Changing a small binder, one step at a time, against acyl carrier protein

The target is acyl carrier protein, a small helical protein that carries growing fatty acid chains. The binder is an 86-residue minibinder built mainly from helices. No laboratory assay was involved: the structures came from a prediction model, and its own score for the interface decided how each change was judged.

Target sequence: MKPTHAQIVSGIVQLVREATADWDLDLEDLGPDSKLVADLCFSSVDFVHLVASVEMRYGRKLQFEKLLIRDGAYRTELTVGELAQFVDDEYDHESQGPRPA

Starting binder sequence: SVNILINIIRDTMRYVSRVLVREASKSDELREILREFVELVRRFERAVREFRVVDSEEVRRKFEKLFSELVDIVIKIIQTQRRLRQ

The two are predicted to dock like this:
């Protein structure tokens, strides 16, 4: 049973809020436009931990390396909304995974 | 550039190494994860050496696979730590 896009956005926001709860940040405006690095100060380790938490929440391997490589270029910044959109896009991909050749 | 992904992997491996060195004596499960992690590090080091010779699509895919496997190790550590806290 696939969650709706709004449920995914809400779930990602909750995971980000939990990840940053002890960071002495103003989370009043936390939402889809929040930037992981510029606004929330995520390190590489924080990002990997967030990715792990997302996969644990949804019980799926979501191939987040694809998110880091968009339009042939490696990304240095992501918003919460972009992360949620990626989860929404990749949700059904895992359920349709091809058999190894 | 793929250096962004390489740096994410390297930073995360340093973190995971510190966690496992501190905690592997606490359970056979953490020791097994440590053995898996050591093999992943060896594969990463080989991929870095290949990258220094040529930046090819094949080498880039190795880093993508290593990232994916590193996330799996982090999940295993989190789940094991939760069980041991009980």
């Amino acid at each position: 049973m696939k969650p709706t896009h709004a449920q995914i956005v809400s779930g990602i926001v909750q995971l980000v809020r939990e990840a940053t709860a002890d960071w002495d940040l103003d989370l009043e405006d936390l939402g889809p436009d929040s930037k992981l690095v510029a606004d929330l100060c995520f390190s590489s380790v924080d990002f990997v931990h967030l990715v792990a938490s997302v996969e644990m929440r949804y019980g799926r391997k979501l191939q987040f390396e694809k998110l880091l490589i968009r339009d042939g270029a490696y990304r240095t910044e992501l918003t919460v909304g972009e992360l949620a959109q990626f989860v929404d896009d990749e949700y059904d991909h895992e359920s349709q995974g091809p058999r190894p050749a | 550039s793929v250096n962004i992904l390489i740096n994410i992997i390297r930073d995360t491996m340093r973190y995971v190494s510190r966690v496992l060195v501190r905690e592997a004596s606490k359970s056979d499960e953490l020791r097994e994860i440590l053995r898996e992690f050591v093999e992943l590090v060896r594969r990463f080091e080989r991929a870095v050496r290949e990258f220094r010779v040529v930046d090819s699509e094949e080498v880039r895919r190795k880093f993508e696979k290593l990232f994916s496997e590193l996330v799996d190790i982090v999940i295993k550590i989190i789940q094991t730590q939760r069980r041991l806290r009980q």

In the starting model, the binder laid two of its helices on the target. From helix 1, binder residues Val2, Ile4 and Leu5 rested on target Tyr74, Ile8 and Asp11 sat against target Ser44, and Thr12 and Tyr15 met target Val48 and Val45. Helix 3 supplied the rest. Binder Phe67 filled a pocket formed by target Phe47, Phe64, Glu65 and Leu68. Binder Val71, Val74, Ile75 and Ile78 covered target Val51, Ala52, Met56 and His49. Binder Ser68 and Asp72 both engaged target Lys61, the serine by hydrogen bonds and the aspartate by a salt bridge. The interface was therefore mostly greasy, with a polar cluster around one lysine. Each mutant below was compared with the baseline, meaning the best design up to that point.

The first mutant carried D72S, in the middle of helix 3. It was predicted to be severely damaging, and the baseline was kept. Asp72 had formed a salt bridge with target Lys61, although it also lay near the like-charged target Glu55. Ser72 made only slight contact with Lys61, and the backbone hydrogen bond from neighboring Ser68 to that lysine disappeared as well. The likely reason is the loss of a negative charge facing a positive one.

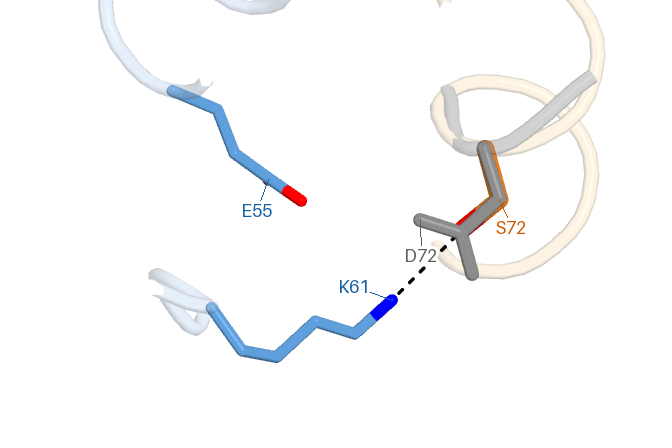
Close-up of D72S, with the old side chain in gray, the new one in orange and target residues Glu55 and Lys61 in blue. Throughout, dashed lines are the polar contacts of just the one model drawn; the text follows the consensus of the predictions, so the two can differ.

The next mutant carried S1D, in the loop at the very start of the binder. It was predicted to be tolerated, with affinity essentially unchanged, so the baseline stayed. Both Ser1 and Asp1 lay at the fringe of the interface, just grazing target Tyr74. A side chain with so little contact probably had little to lose or gain.

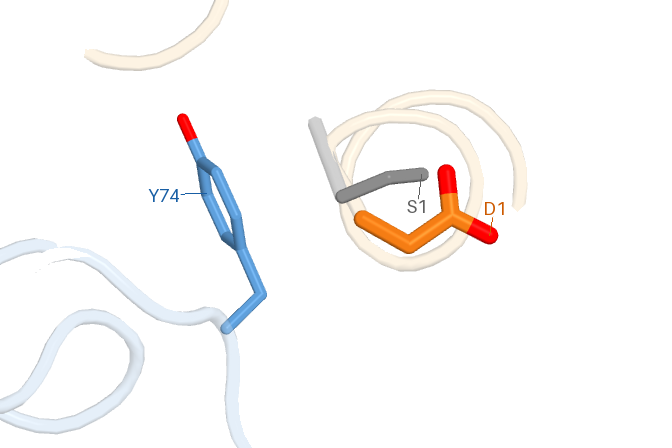
Close-up of S1D beside target residue Tyr74.

V71A trimmed a side chain in helix 3, one turn from Phe67. Predicted affinity decreased sharply, and the mutation was not carried forward. Val71 had been packed against target Val51 and Ala52, whereas the model could not place Ala71 with confidence. Alanine is smaller than valine, so a plausible reading is that it left this greasy patch poorly filled.

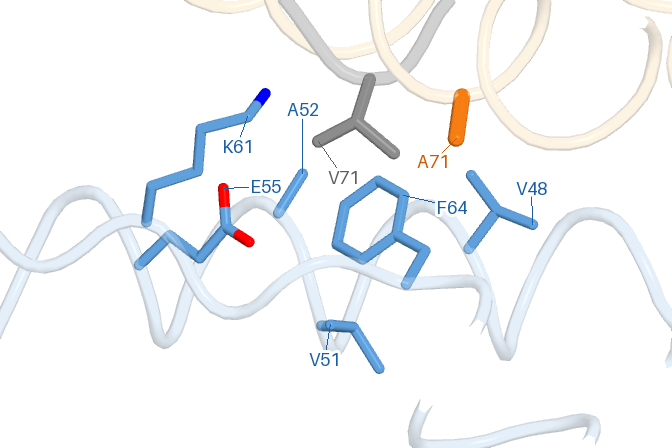
Close-up of V71A, with target residues Val48, Val51, Ala52, Glu55, Lys61 and Phe64.

F67L exchanged one hydrophobic side chain for another at the pocket position of helix 3. This mutant underperformed the baseline in silico and was dropped. Phe67 had touched target Phe47, Phe64, Glu65 and Leu68. Leu67 kept only light contact with Leu68 and target Val48, and binder Asp11 came away from target Ser44. Leucine is greasy too, but it is smaller and has no aromatic ring, which may be why it filled the pocket less well.

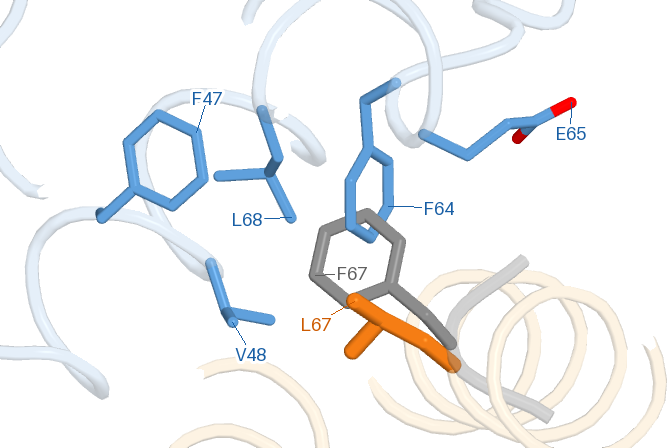
Close-up of F67L, with target residues Phe47, Val48, Phe64, Glu65 and Leu68.

D72N returned to the aspartate opposite target Lys61, this time keeping nearly the same size while removing the charge. The mutant was expected to be a weaker binder than the baseline, though the drop was less severe than with D72S. Asn72 still formed a hydrogen bond to Lys61, but the salt bridge was gone. Taken together, the two mutants suggest that a polar partner for the lysine recovers part of what the charged one provides, but not all of it.

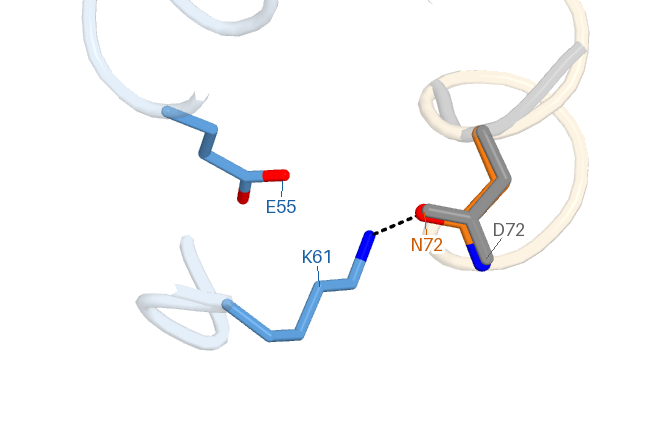
Close-up of D72N, with target residues Glu55 and Lys61.

V2A shortened a side chain near the start of helix 1. It was predicted to be tolerated, leaving affinity about where it was, and the baseline did not change. Val2 had rested on target Tyr74, while Ala2 only brushed it, and Asp11 lost its contact with target Ser44. Since Ile4 and Leu5 also covered Tyr74, the contribution of Val2 may have been partly redundant.

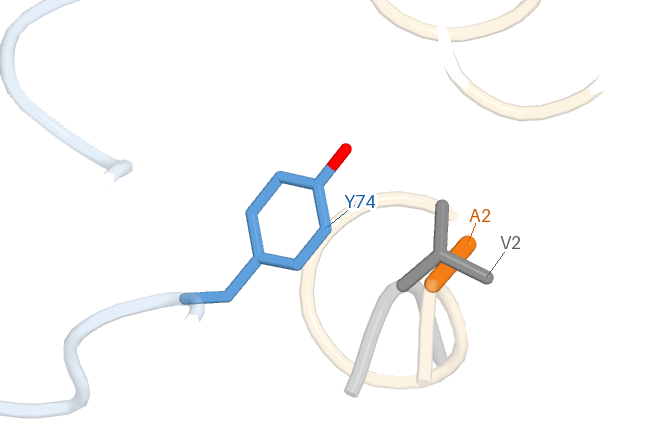
Close-up of V2A beside target residue Tyr74.

L5Y put a large aromatic residue on the same stretch of helix 1. The mutant was predicted to be damaging and was set aside. Leu5 had sat on target Tyr74; Tyr5 turned instead to target Glu65, Leu68 and Ile69. Binder Val2 then lost its hold on Tyr74, and Ile4 lost its contact with target Thr76. The new side chain made more contacts of its own, yet its bulk probably disturbed the neighbors around it.

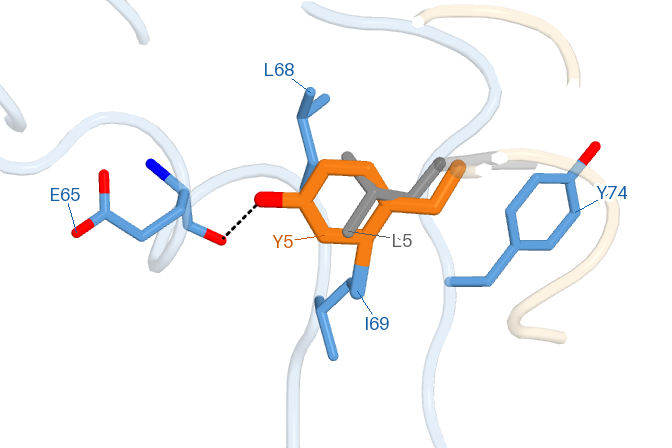
Close-up of L5Y, with target residues Glu65, Leu68, Ile69 and Tyr74.

I75N replaced a greasy residue of helix 3 with a short polar one. It was predicted to reduce affinity by a wide margin, and the baseline held. Ile75 had packed on target Ala52 and Met56, but the model gave Asn75 no reliable placement. An uncharged polar side chain probably offered little to those two hydrophobic residues.

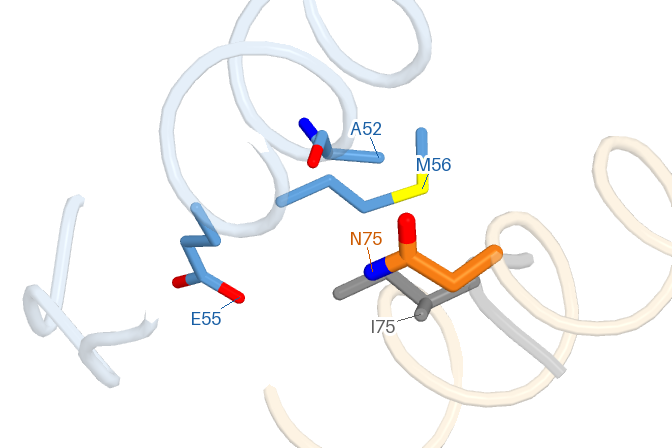
Close-up of I75N, with target residues Ala52, Glu55 and Met56.

The next mutant combined Y15H in helix 1 with F51A in helix 2. The pair was predicted to be neutral overall, so neither mutation was adopted. His15 kept the contact that Tyr15 had made with target Val45. Position 51 had no lasting contact with the target before or after. Asp11 did lose its touch on target Ser44, with no visible penalty in the prediction. Because the mutations came together, small opposing effects cannot be ruled out.

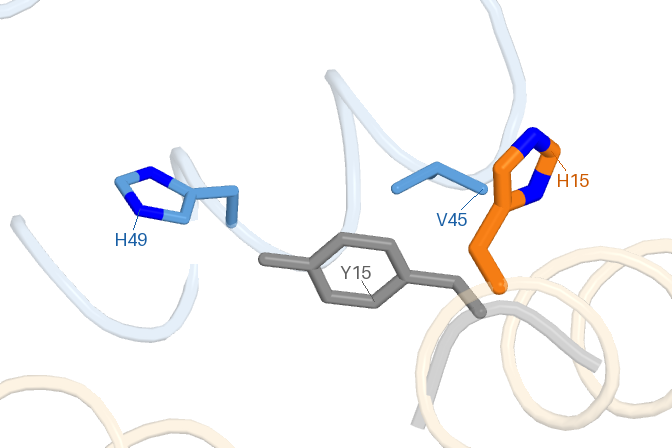
Close-up of Y15H, with target residues Val45 and His49.

I75K revisited position 75 with a long, positively charged side chain. This mutant outperformed the baseline in silico and became the new baseline. Lys75 still covered target Ala52 and Met56, as Ile75 had, and it added contact and a salt bridge with target Glu55. Binder Gln79 also settled on Met56. On the other side of the ledger, Lys75 lay near the like-charged target Lys61, and helix 1 lost two contacts, Ile4 with Thr76 and Asp11 with Ser44. The gain plausibly came from pairing opposite charges while the lysine's long chain preserved the greasy contact.

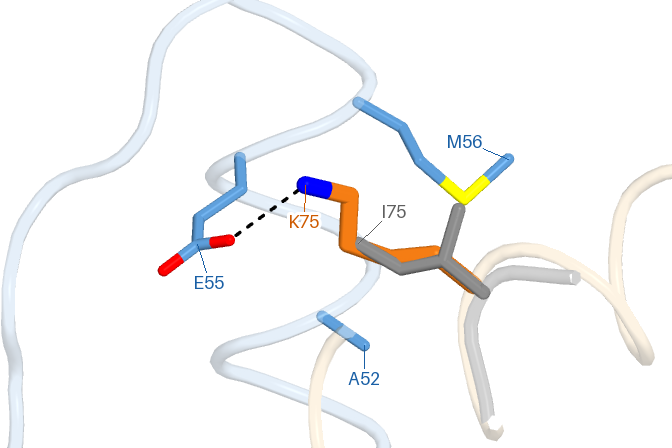
Close-up of I75K, with target residues Ala52, Glu55 and Met56.

E57D shortened an acidic side chain near the start of helix 3. It was predicted to make no real difference, and the baseline remained. Neither Glu57 nor Asp57 held a steady contact with the target, and the charge was the same, so a flat result is unsurprising.

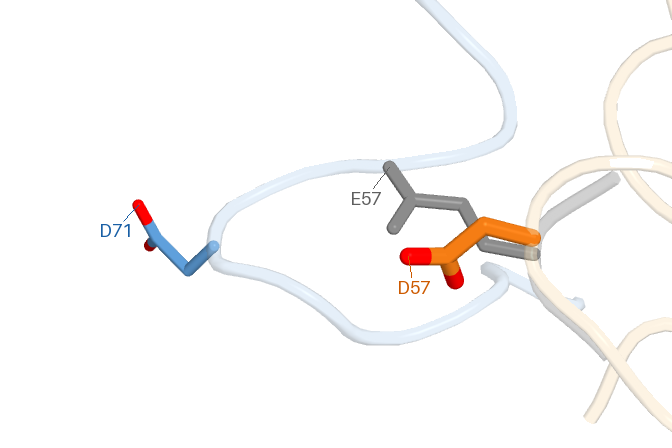
Close-up of E57D beside target residue Asp71.

The following mutant joined two mutations in helix 1, I4P and D11E. Together they were predicted to be advantageous, and both were carried into the new baseline. Pro4 stayed on target Tyr74, where Ile4 had been. Glu11 packed on target Ser44, which Asp11 had only skimmed in the preceding baseline, and its extra length may have helped it reach. Binder Val74 also gained contact with target Val48. No mutant tested either mutation alone, so the credit cannot be divided.

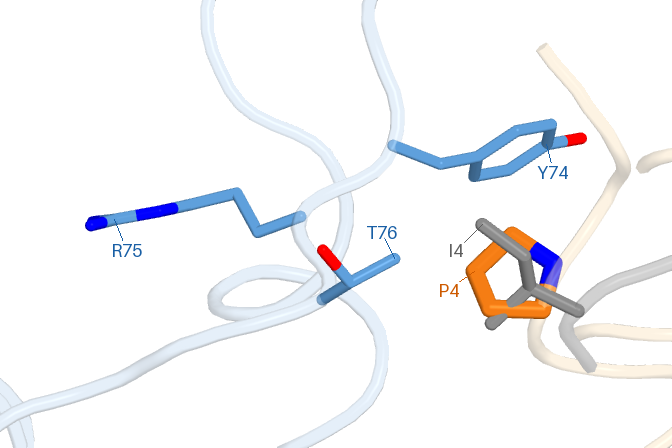
Close-up of I4P, with target residues Tyr74, Arg75 and Thr76.

R60K swapped one positive side chain for another in helix 3. Predicted affinity barely moved, and Arg60 was retained. Both residues made only marginal contact with target Tyr74, and the charge was unchanged.

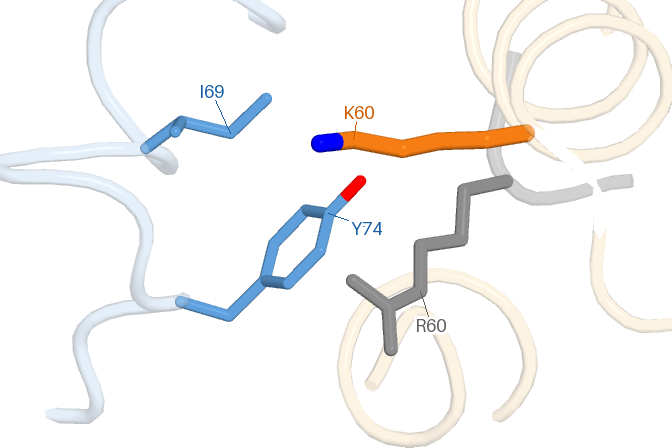
Close-up of R60K, with target residues Ile69 and Tyr74.

The next mutant paired I8R in helix 1 with Q79Y in helix 3. It was predicted to be strongly damaging, and the baseline was kept. Arg8 still lay on target Ser44 and added target Phe47, while Glu11 gained a hydrogen bond to Ser44. Tyr79, however, had weaker contact with target Met56 than Gln79. The contacts do not explain so large a drop, and the two mutations cannot be separated. One possibility is that a charged arginine suited this largely greasy region poorly.

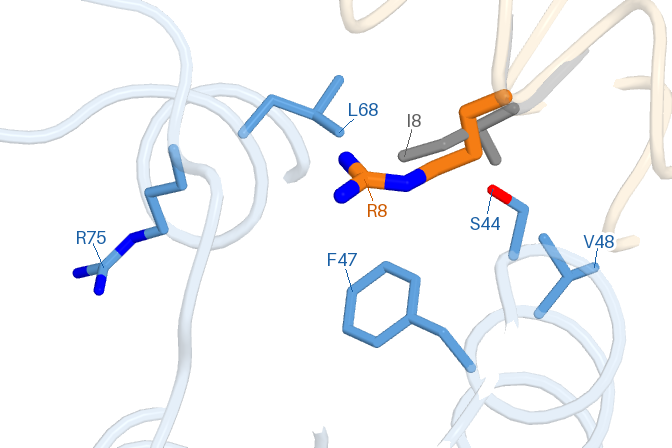
Close-up of I8R, with target residues Ser44, Phe47, Val48, Leu68 and Arg75.

R60H came back to position 60 with an aromatic ring. The mutant was expected to be a stronger binder than the baseline and replaced it. Arg60 had only grazed target Tyr74, whereas His60 packed on it. Since lysine had changed nothing here, the ring is a reasonable explanation for the improvement, as it can lie against another aromatic residue.

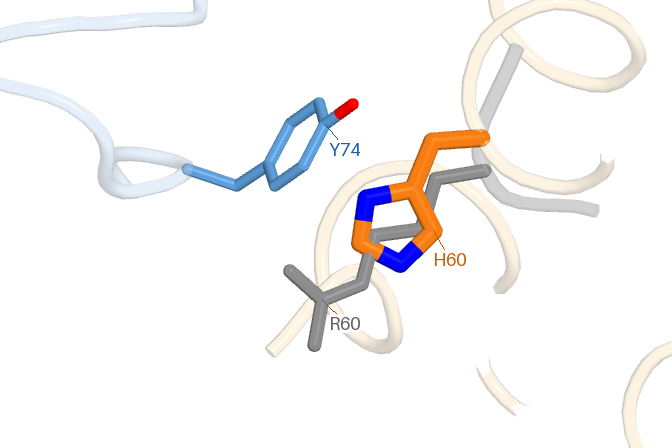
Close-up of R60H beside target residue Tyr74.

The next mutant brought together V2I and Y15H, both in helix 1. It was predicted to be damaging, and neither mutation was kept. Ile2 left target Tyr74 and lightly touched target Ile69 instead. His15 held on to target Val45, as before. Elsewhere, His60 lost its packing on Tyr74, and Val74 lost target His49. The bulkier Ile2 may have upset the cluster around Tyr74, but the pairing leaves that unproven.

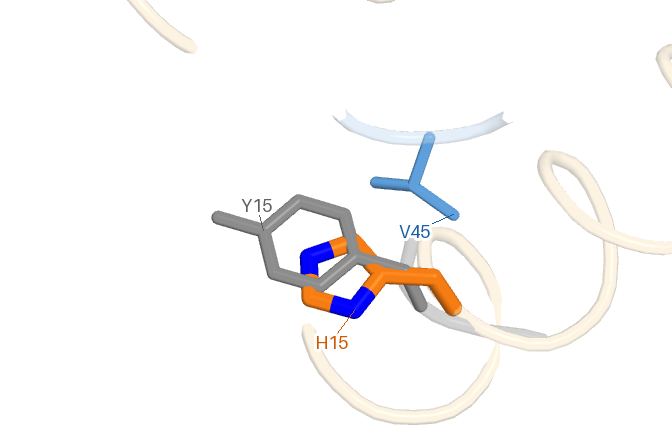
Close-up of Y15H beside target residue Val45.

The overall best design was therefore the baseline that had gained R60H. It carried I4P, D11E, R60H and I75K, and was predicted to be far better than the starting binder. In its model, Glu64 also formed a hydrogen bond to target Tyr74.

Final binder sequence: SVNPLINIIRETMRYVSRVLVREASKSDELREILREFVELVRRFERAVREFRVVDSEEVHRKFEKLFSELVDIVKKIIQTQRRLRQ

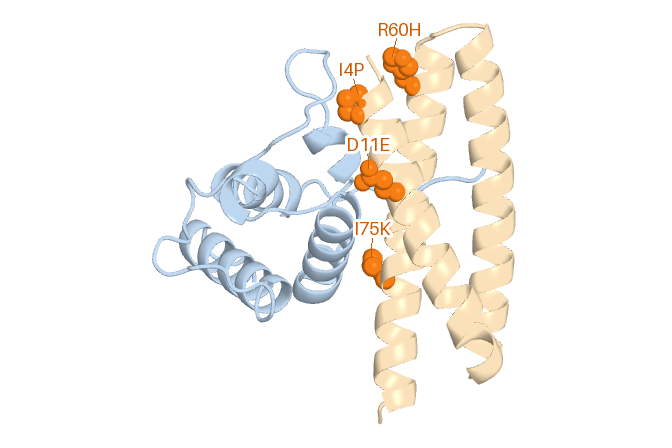
The whole final complex, with the target in pale blue, the binder in pale orange and the side chains that differ from the start shown as orange spheres.

For this target, the predictions favor a binder whose third helix carries most of the interface. Position 67 wants a large aromatic side chain for the pocket around target Phe47, Phe64 and Leu68; leucine fell short. Position 71 wants at least the bulk of valine against Val51 and Ala52. Position 72 wants a negative charge facing Lys61, since asparagine was worse and serine worse still. Position 75 wants a long side chain that covers Ala52 and Met56 and, ideally, brings a positive charge to Glu55; short, polar asparagine is one to avoid.

Around target Tyr74, histidine at position 60 was favored over arginine, and leucine at position 5 over tyrosine. Position 2 tolerated alanine, while isoleucine there was tried only within a losing pair. Proline at 4 and glutamate at 11 are supported as a pair, not singly. Arginine at 8 and tyrosine at 79 are best avoided together, with the blame unassigned. Positions 1 and 57, at or beyond the edge of the interface, offered little leverage in the changes tried.